User: The target is an AbiEi antitoxin C-terminal domain-containing protein from Arthrobacter globiformis, and the binder is a nanobody.

Target: MSRIPMPPQLPNGSFLVDDAARLGLSVKQLTRDGIFAPSRGIRVPLHSTGSVADNVRAYSRLDPTCVLTHSTSARIFCICLPGWMDRDWRIHMARPADGCKPRRRNVVGHQLSFKPGEVVMFDGVRLTSPARTWLDLAALLSIDELVAAGDSIVVEHGEDFPVPRQALAAIADLKGIVGRHPGIPACAGSGRRGSPWT

Starting design: QVQLVESGGGLVQAGGSLRLSCAASGRTFSILLMGWFRQAPGKERDIVAAIKWSGGSTYYADSVKGRFTISRDNAKNTVYLQMNSLKPEDTAVYYCNALVRDRSDYTPYFSWGQGTQVTVSS

A model of the two together, with the target as the first chain:
């Protein structure tokens, strides 16, 4: 807890060190207690009240070729995750198959290819659509966990981000599993709140 | 593209058994999940059972628990459905389904078999 008030120009979320002068921040302000450095060139105010997207946006800005994926996209879209994955705040990012996968502290890098419509812009970040996120999570989740994630997509995003019919059929037919996982987070249309490091 | 080929359907009396097989073939894929769906006349297609390829996590519809067993043979890229204590209401076309990943570009996609008829007479 800072004994000196945080500068009023401090963003409510992640920012690039390269933007510090434009934001009116000095070098000393960037290195003080209460500002976390999760990766080189990136800063996050501790106890930020920003959305998940706010707190990871600097990663998207630092490398405009990268796409947020897996649990990072799931958090931004409020897709239901099991506790073991929800507690792991490492940033999942991918480059298209032609590029080297991202390598940074606190990043899990992937090398993936995307079909049209599988990458979207939401809240200032580039990320996998809910449907592609669900398909990517299939390698990591049990069937029960994957069903819970899919049901949350249908509930939260079925009108805005249609899930492929095959995934919907599988999820709907497994409906007896829905609700066995911890409750679906409330995402009142503004995205999930919190800092990946607080 | 992965191709799925079902076999093992047929006519059987109530109380009998059948074993369905579905073999996946093609180039440069890995299986994430395989399962069985069924569609009775005039009804929508419903899940029957599914199995994760890694770790072997399974799911069964309530209507088949205790009677049907899903299993896999990873070496043959084949999923099986052992159906015991068959009832007339199990009569349907049974479809194999797989969620696979293209190994070359890691794109996940679904593939469906053409279906095999199972008829349970009373």
């Amino acid at each position: 807890m800072s004994r000196i008030p945080m500068p009023p120009q401090l963003p409510n979320g992640s920012f690039l060190v390269d933007d510090a002068a434009r934001l009116g921040l000095s070098v000393k302000q960037l290195t003080r207690d209460g500002i976390f450095a999760p990766s080189r060139g990136i800063r996050v105010p501790l106890h930020s009240t920003g959305s998940v997207a706010d707190n990871v946006r600097a990663y998207s800005r630092l490398d405009p070729t990268c796409v947020l994926t897996h649990s990072t996209s799931a958090r931004i879209f409020c897709i239901c995750l099991p506790g073991w994955m929800d507690r792991d705040w490492r940033i999942h990012m991918a480059r298209p198959a032609d590029g080297c996968k991202p390598r940074r502290r606190n990043v899990v890098g992937h090398q993936l290819s995307f079909k049209p419509g599988e990458v979207v812009m939401f809240d200032g970040v580039r990320l996998t659509s809910p449907a592609r996120t669900w398909l990517d999570l299939a390698a990591l989740l049990s069937i029960d966990e994957l069903v819970a994630a899919g049901d949350s997509i249908v509930v939260e995003h079925g009108e805005d981000f249609p899930v492929p019919r095959q995934a919907l059929a599988a999820i709907a037919d497994l409906k007896g599993i829905v609700g066995r996982h911890p409750g679906i987070p409330a995402c009142a249309g503004s995205g999930r709140r919190g800092s990946p490091w607080t | 593209q992965v191709q799925l080929v079902e076999s093992g359907g047929g006519l059987v009396q109530a109380g009998g058994s059948l074993r369905l097989s579905c073999a996946a073939s093609g180039r440069t894929f890995s299986i994430l999940l395989m399962g069985w769906f069924r569609q009775a006349p005039g009804k929508e297609r419903d899940i029957v059972a599914a199995i994760k390829w890694s770790g072997g996590s399974t799911y069964y519809a309530d209507s088949v628990k205790g009677r049907f067993t899903i299993s896999r043979d990873n070496a043959k890229n084949t999923v099986y459905l052992q159906m015991n204590s068959l009832k007339p209401e199990d009569t349907a076309v049974y479809y194999c389904n797989a969620l696979v990943r293209d190994r070359s570009d890691y794109t996940p996609y679904f593939s469906w078999g053409q279906g095999t008829q199972v008829t349970v007479s009373s």

How does this design sit on the target?

Reply: The structures and binding effects here are a prediction model's plausible guesses, not measurements. Numbering is sequential along each chain.

In CDR2, K52 hydrogen-bonds to the backbone of target A138 and L141, while Y59 rests on target I143 and I177. In CDR1, L32 and L33 meet target A139 and I143. CDR3 covers target L135 with L99, P108 and F110, and its D105 pairs backbone to backbone with target S113. This design is our first baseline.

User: What does K52V/Y106N do? K52 has those backbone bonds, and Y106 lies against target L112.

Reply: Predicted affinity decreases sharply, and the mutant has no reliable pose. Valine cannot make lysine's side-chain hydrogen bonds, a plausible cause, though either replacement could contribute.

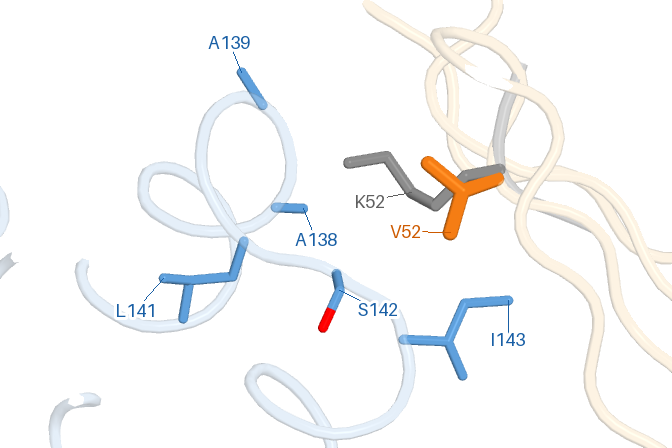
K52V overlaid on the baseline pose, with the old side chain gray, the new one orange, and target residues including A138 and L141 blue. Only one of the repeated predictions is pictured each time, with dashes for its possible hydrogen bonds; the text goes by what most predictions agree on, which may be fewer bonds.

User: And Y59F/P108K? Y59 contacts target I143 and I177, and P108 contacts target R132 and L135.

Reply: The predicted effect is strongly negative, with no dependable placement. Position 59 loses a hydroxyl, while lysine may loosen CDR3 and repel target R132.

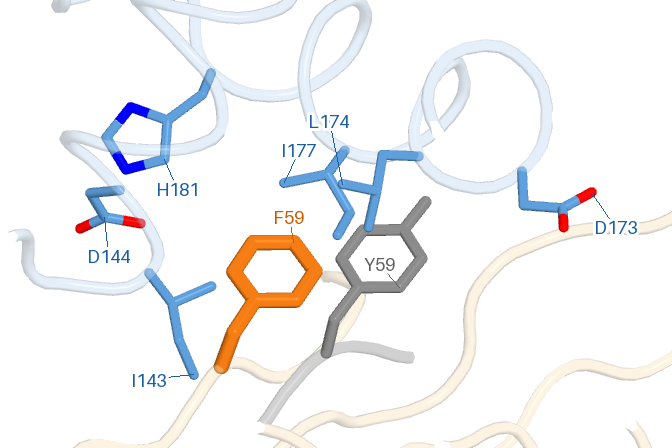
Y59F beside target I143, D144 and I177.

User: T107 sits on target K115, and F110 on target W134 and L135. How does T107L/F110I fare?

Reply: There is a large decrease in predicted affinity, and the pose is uncertain. Losing threonine's hydroxyl near a charge, or the aromatic ring over a hydrophobic patch, could explain it.

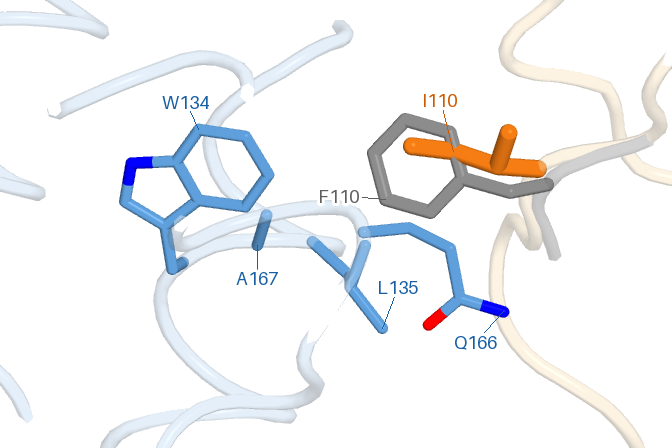
F110I overlaid on the baseline pose near target W134 and L135.

User: What about Y59F/P108Y, changing the contacts with target I143 and I177 and with target R132 and L135?

Reply: Predicted affinity decreases greatly, leaving no trustworthy pose. Tyrosine may be too bulky for proline's place, although Y59F could also matter.

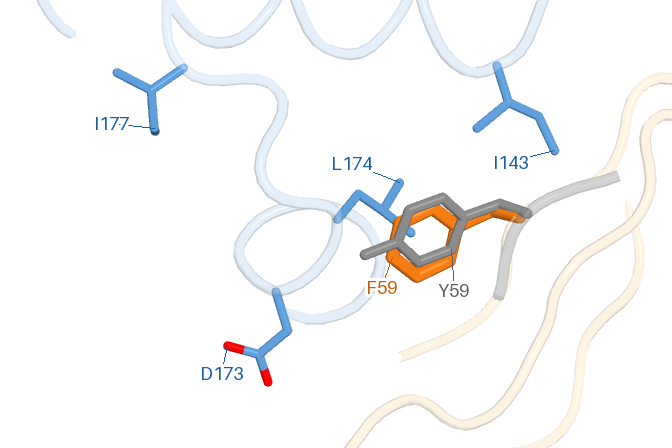
Y59F among target I143, L174 and I177.

User: I51 grazes target I143, and T107 meets target K115. What happens with I51S/T107L?

Reply: The predicted effect is negative. The new contacts are uncertain, but serine might weaken the packing beneath CDR2, and leucine might suit the charged neighbor poorly.

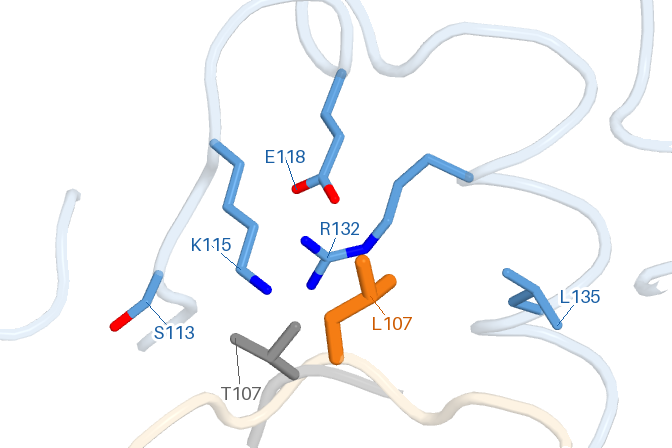
T107L near target S113, K115 and R132.

User: And I51V alone, at that same light contact with target I143?

Reply: Predicted affinity is essentially unchanged, so the baseline stays. Valine also just brushes target I143, suggesting that isoleucine's extra carbon contributes little.

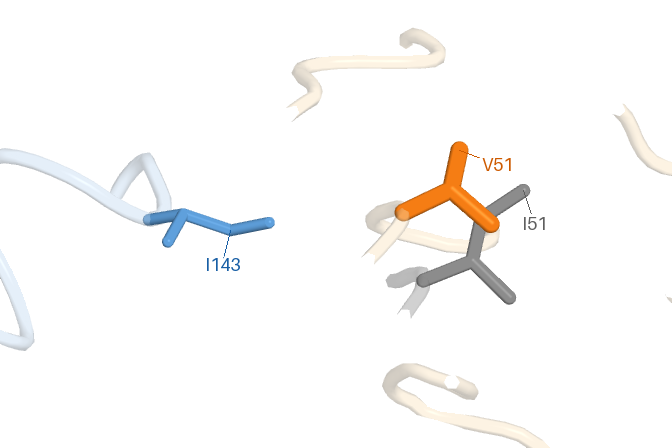
I51V beside target I143.

User: What if K52F replaces the lysine bonded to target A138 and L141?

Reply: Predicted affinity decreases steeply, and no convincing pose emerges. This single replacement shows that position 52 matters in the model, probably because backbone carbonyls need a hydrogen-bond donor, which neither phenylalanine's nor valine's side chain offers.

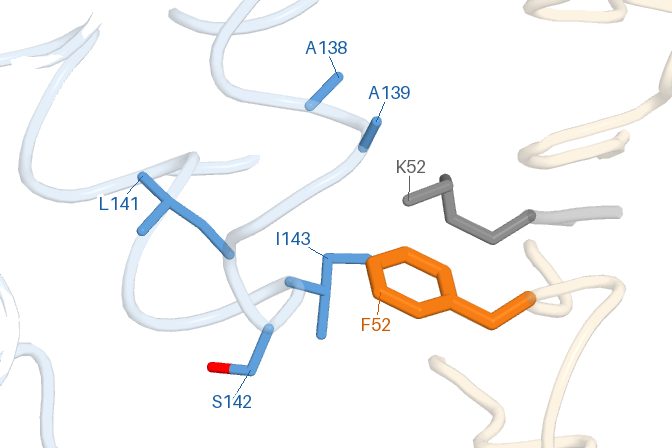
K52F near target A138, L141 and I143.

User: How about Y59F/L99F? Y59 leans on target I143 and I177, and L99 on target L135.

Reply: The predicted effect is very negative, and the binder's position is unresolved. A ring at 99 may crowd the interface. Every mutant containing Y59F fares badly, but none isolates it.

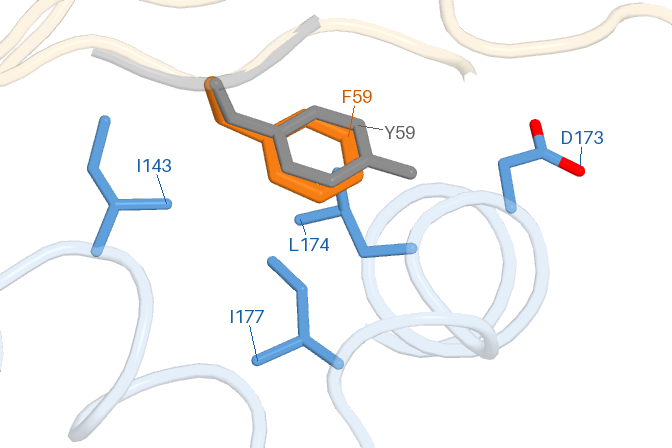
Y59F overlaid on the baseline pose near target I143 and I177.

User: R101 skims target D136 and A139, while P108 presses on target R132 and L135. What does R101L/P108V do?

Reply: It decreases predicted affinity and gives no reliable pose. It may sacrifice both a weak attraction to target D136 and proline's restraint on the loop.

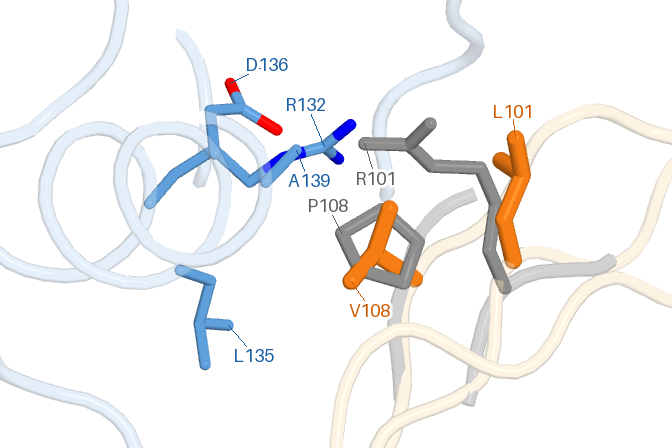
R101L/P108V near target R132, L135, D136 and A139.

User: What about P108W alone, at the contact with target R132 and L135?

Reply: The predicted effect is large and negative. Without a settled pose the cause is uncertain, but tryptophan probably overfills the space that proline occupies.

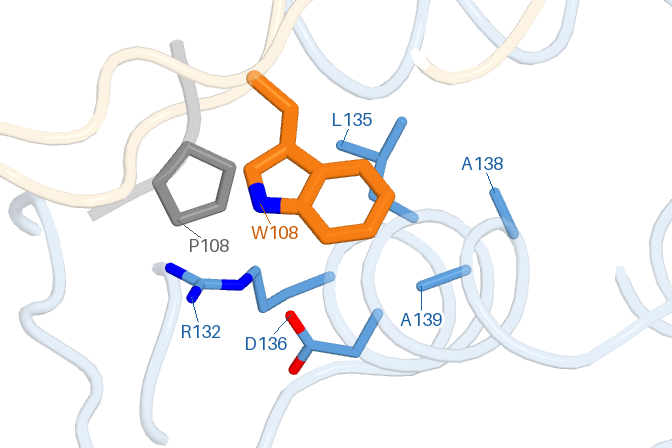
P108W near target R132, L135 and D136.

User: And P108Y alone, against the same two target residues?

Reply: Predicted affinity again decreases sharply, with no clear placement. All replacements tried here, bulky or not, remove proline's backbone constraint, so loop shape may matter as well as size.

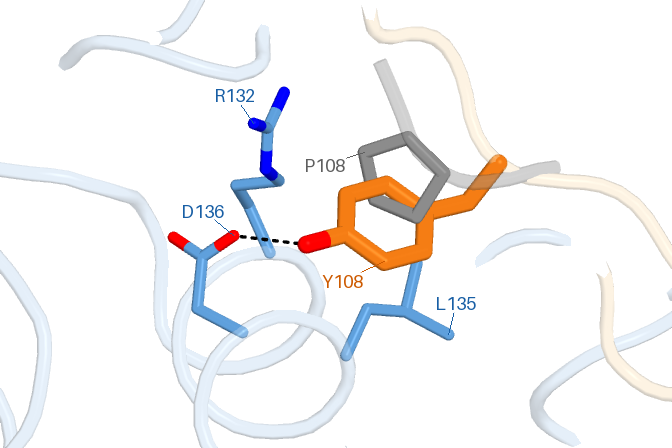
P108Y beside target R132, L135 and D136.

User: L99 rests on target L135. What does L99V do?

Reply: Predicted affinity increases, and this mutant becomes the baseline. V99 meets target W134 as the pose shifts. Binder F37 and A50 gain contacts with target I177 and I143, respectively, and binder E44 forms a salt bridge with target R180. Binder Y59 leaves target I177, and binder D105 loses its backbone bond to target S113. The smaller side chain may help by letting the whole nanobody resettle.

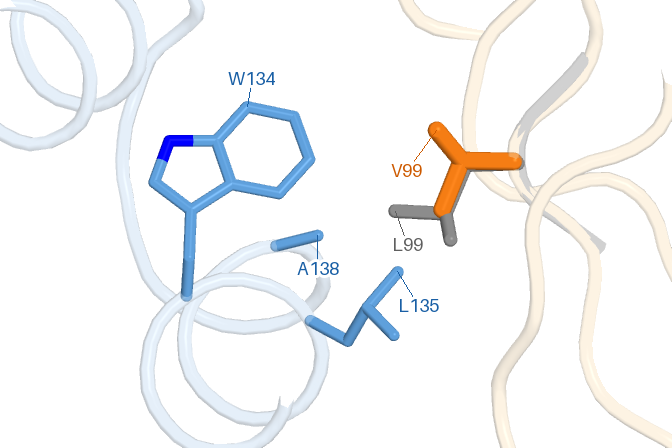
L99V near target W134 and L135, with the old binder overlaid on the new pose.

User: Y109 lightly contacts target K115 and L135. How does Y109M compare with this baseline?

Reply: The predicted effect is negative, so Y109 stays. Methionine keeps only a faint contact with target K115. That small difference does not readily explain the result.

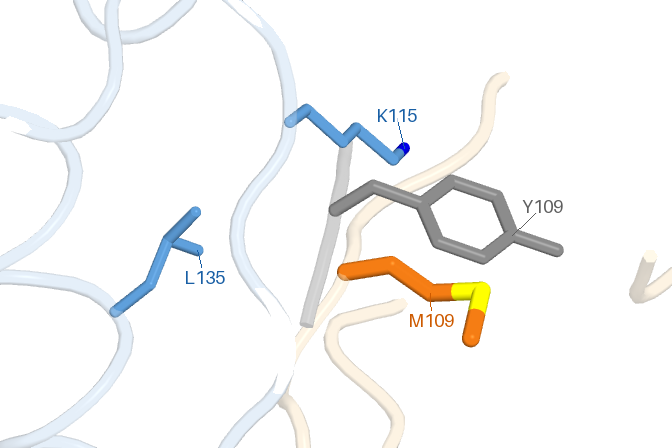
Y109M beside target K115 and L135.

User: What about S57N/Y59R? S57 grazes target I143, while Y59 now contacts target I143 and V147 and hydrogen-bonds to target H181.

Reply: Predicted affinity increases greatly, and both replacements join the baseline. N57 lies against target I143 and hydrogen-bonds to its backbone. R59 runs along target I143 and I177 and forms a salt bridge with target D144.

The pose shifts again: binder L33 reaches target L174, and framework F37 and I47 reach target D173, while the earlier gains at binder F37, E44 and A50 disappear. Adding polar bonds around a hydrophobic contact probably helps, though neither replacement can be credited alone.

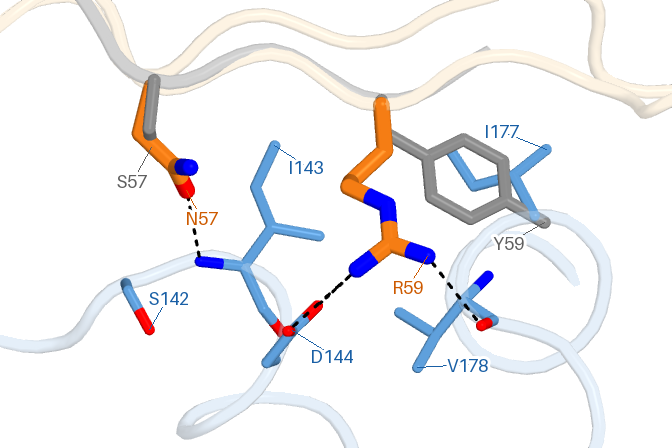
S57N/Y59R near target I143, D144 and I177, with the old binder overlaid on the new pose.

User: Y106 contacts target L112, and its backbone hydrogen-bonds to target R132. What does Y106L change?

Reply: The predicted effect is about neutral, and the baseline keeps Y106. Leucine preserves both interactions, so the aromatic ring seems dispensable.

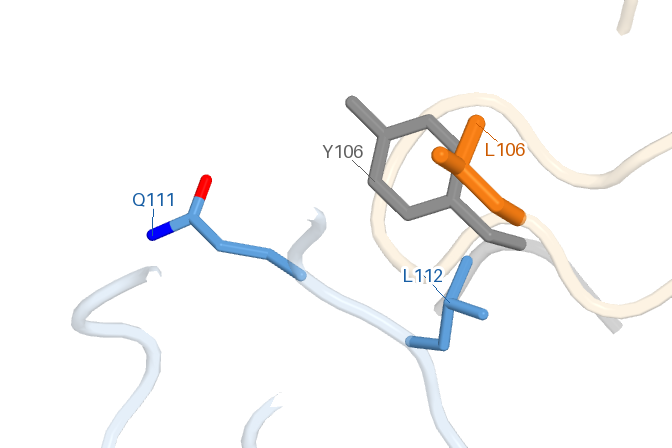
Y106L beside target Q111 and L112.

User: And D105R/F110D? In this baseline D105 again pairs with the backbone of target S113, and F110 covers target L135, Q166, A167 and A170.

Reply: A steep decrease in predicted affinity follows, with no dependable pose. Aspartate at 110 would put a charge on a largely nonpolar patch, and the charge reversal at 105 may add to the cost.

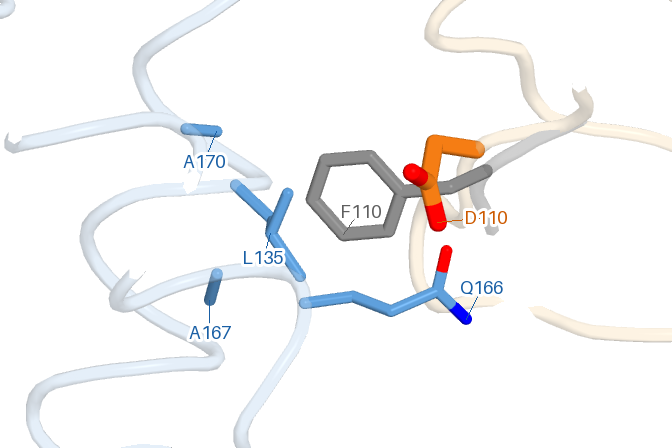
F110D overlaid on the baseline pose near target L135, Q166, A167 and A170.

User: R59 bridges to target D144 across target I143 and I177, and T107 brushes target S113 and K115. How does R59K/T107S fare?

Reply: Predicted affinity holds about steady, so neither replacement is kept. K59 retains the salt bridge and packing and adds target V178, while S107 only skims target S113, K115 and R132. Either long, positive side chain appears to suit position 59.

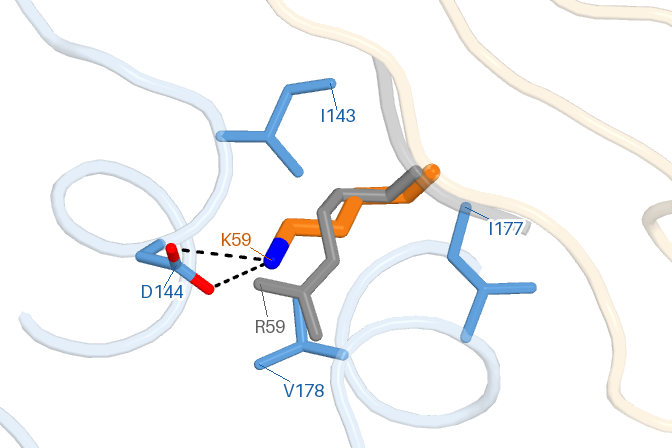
R59K among target I143, D144, I177 and V178.

User: What about V99L/Y106Q? V99 now hardly reaches target L135, and Y106 contacts target L112 and R132.

Reply: The predicted effect is positive, making this the baseline. The restored L99 sits against target L135, and Q106 keeps both the contact with target L112 and the backbone bond to target R132. Leucine may fill a gap in the current pose even though valine is favored in the starting design, but glutamine could also contribute.

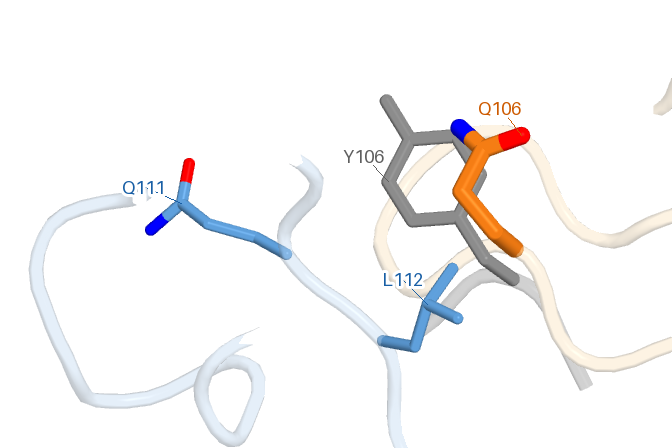
Y106Q beside target Q111 and L112.

User: Which design is best overall, and what does this target want?

Reply: The best carries S57N/Y59R/Y106Q, with position 99 back to leucine. Its modelled interface is confident, and its predicted affinity is far above that of the starting design.

Best design: QVQLVESGGGLVQAGGSLRLSCAASGRTFSILLMGWFRQAPGKERDIVAAIKWSGGNTRYADSVKGRFTISRDNAKNTVYLQMNSLKPEDTAVYYCNALVRDRSDQTPYFSWGQGTQVTVSS

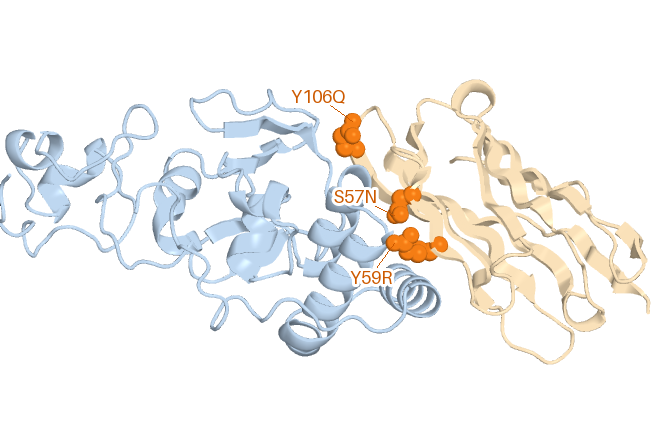
The whole complex, with the target pale blue, the binder pale orange, and side chains that differ from the start as orange spheres.

The predictions favor hydrophobic cover around target I143 and L135, bordered by polar bonds. Around target I143, they favor lysine at binder position 52 and asparagine at 57 to bond with the target backbone, plus arginine or lysine at 59 to reach target D144. Binder L32, L33, F37 and I47 extend that surface.

Around target L135, they favor proline at binder position 108, phenylalanine at 110, and an aliphatic residue at 99 whose best size seems to depend on the pose. Binder 105 and 106 contribute backbone bonds, and 106 accepts tyrosine, leucine or glutamine.

They disfavor hydrophobic replacements for binder K52, large aromatics at 108 and methionine at 109. Replacing F110 or putting phenylalanine at 59 also looks unfavorable, though that evidence comes only from paired replacements.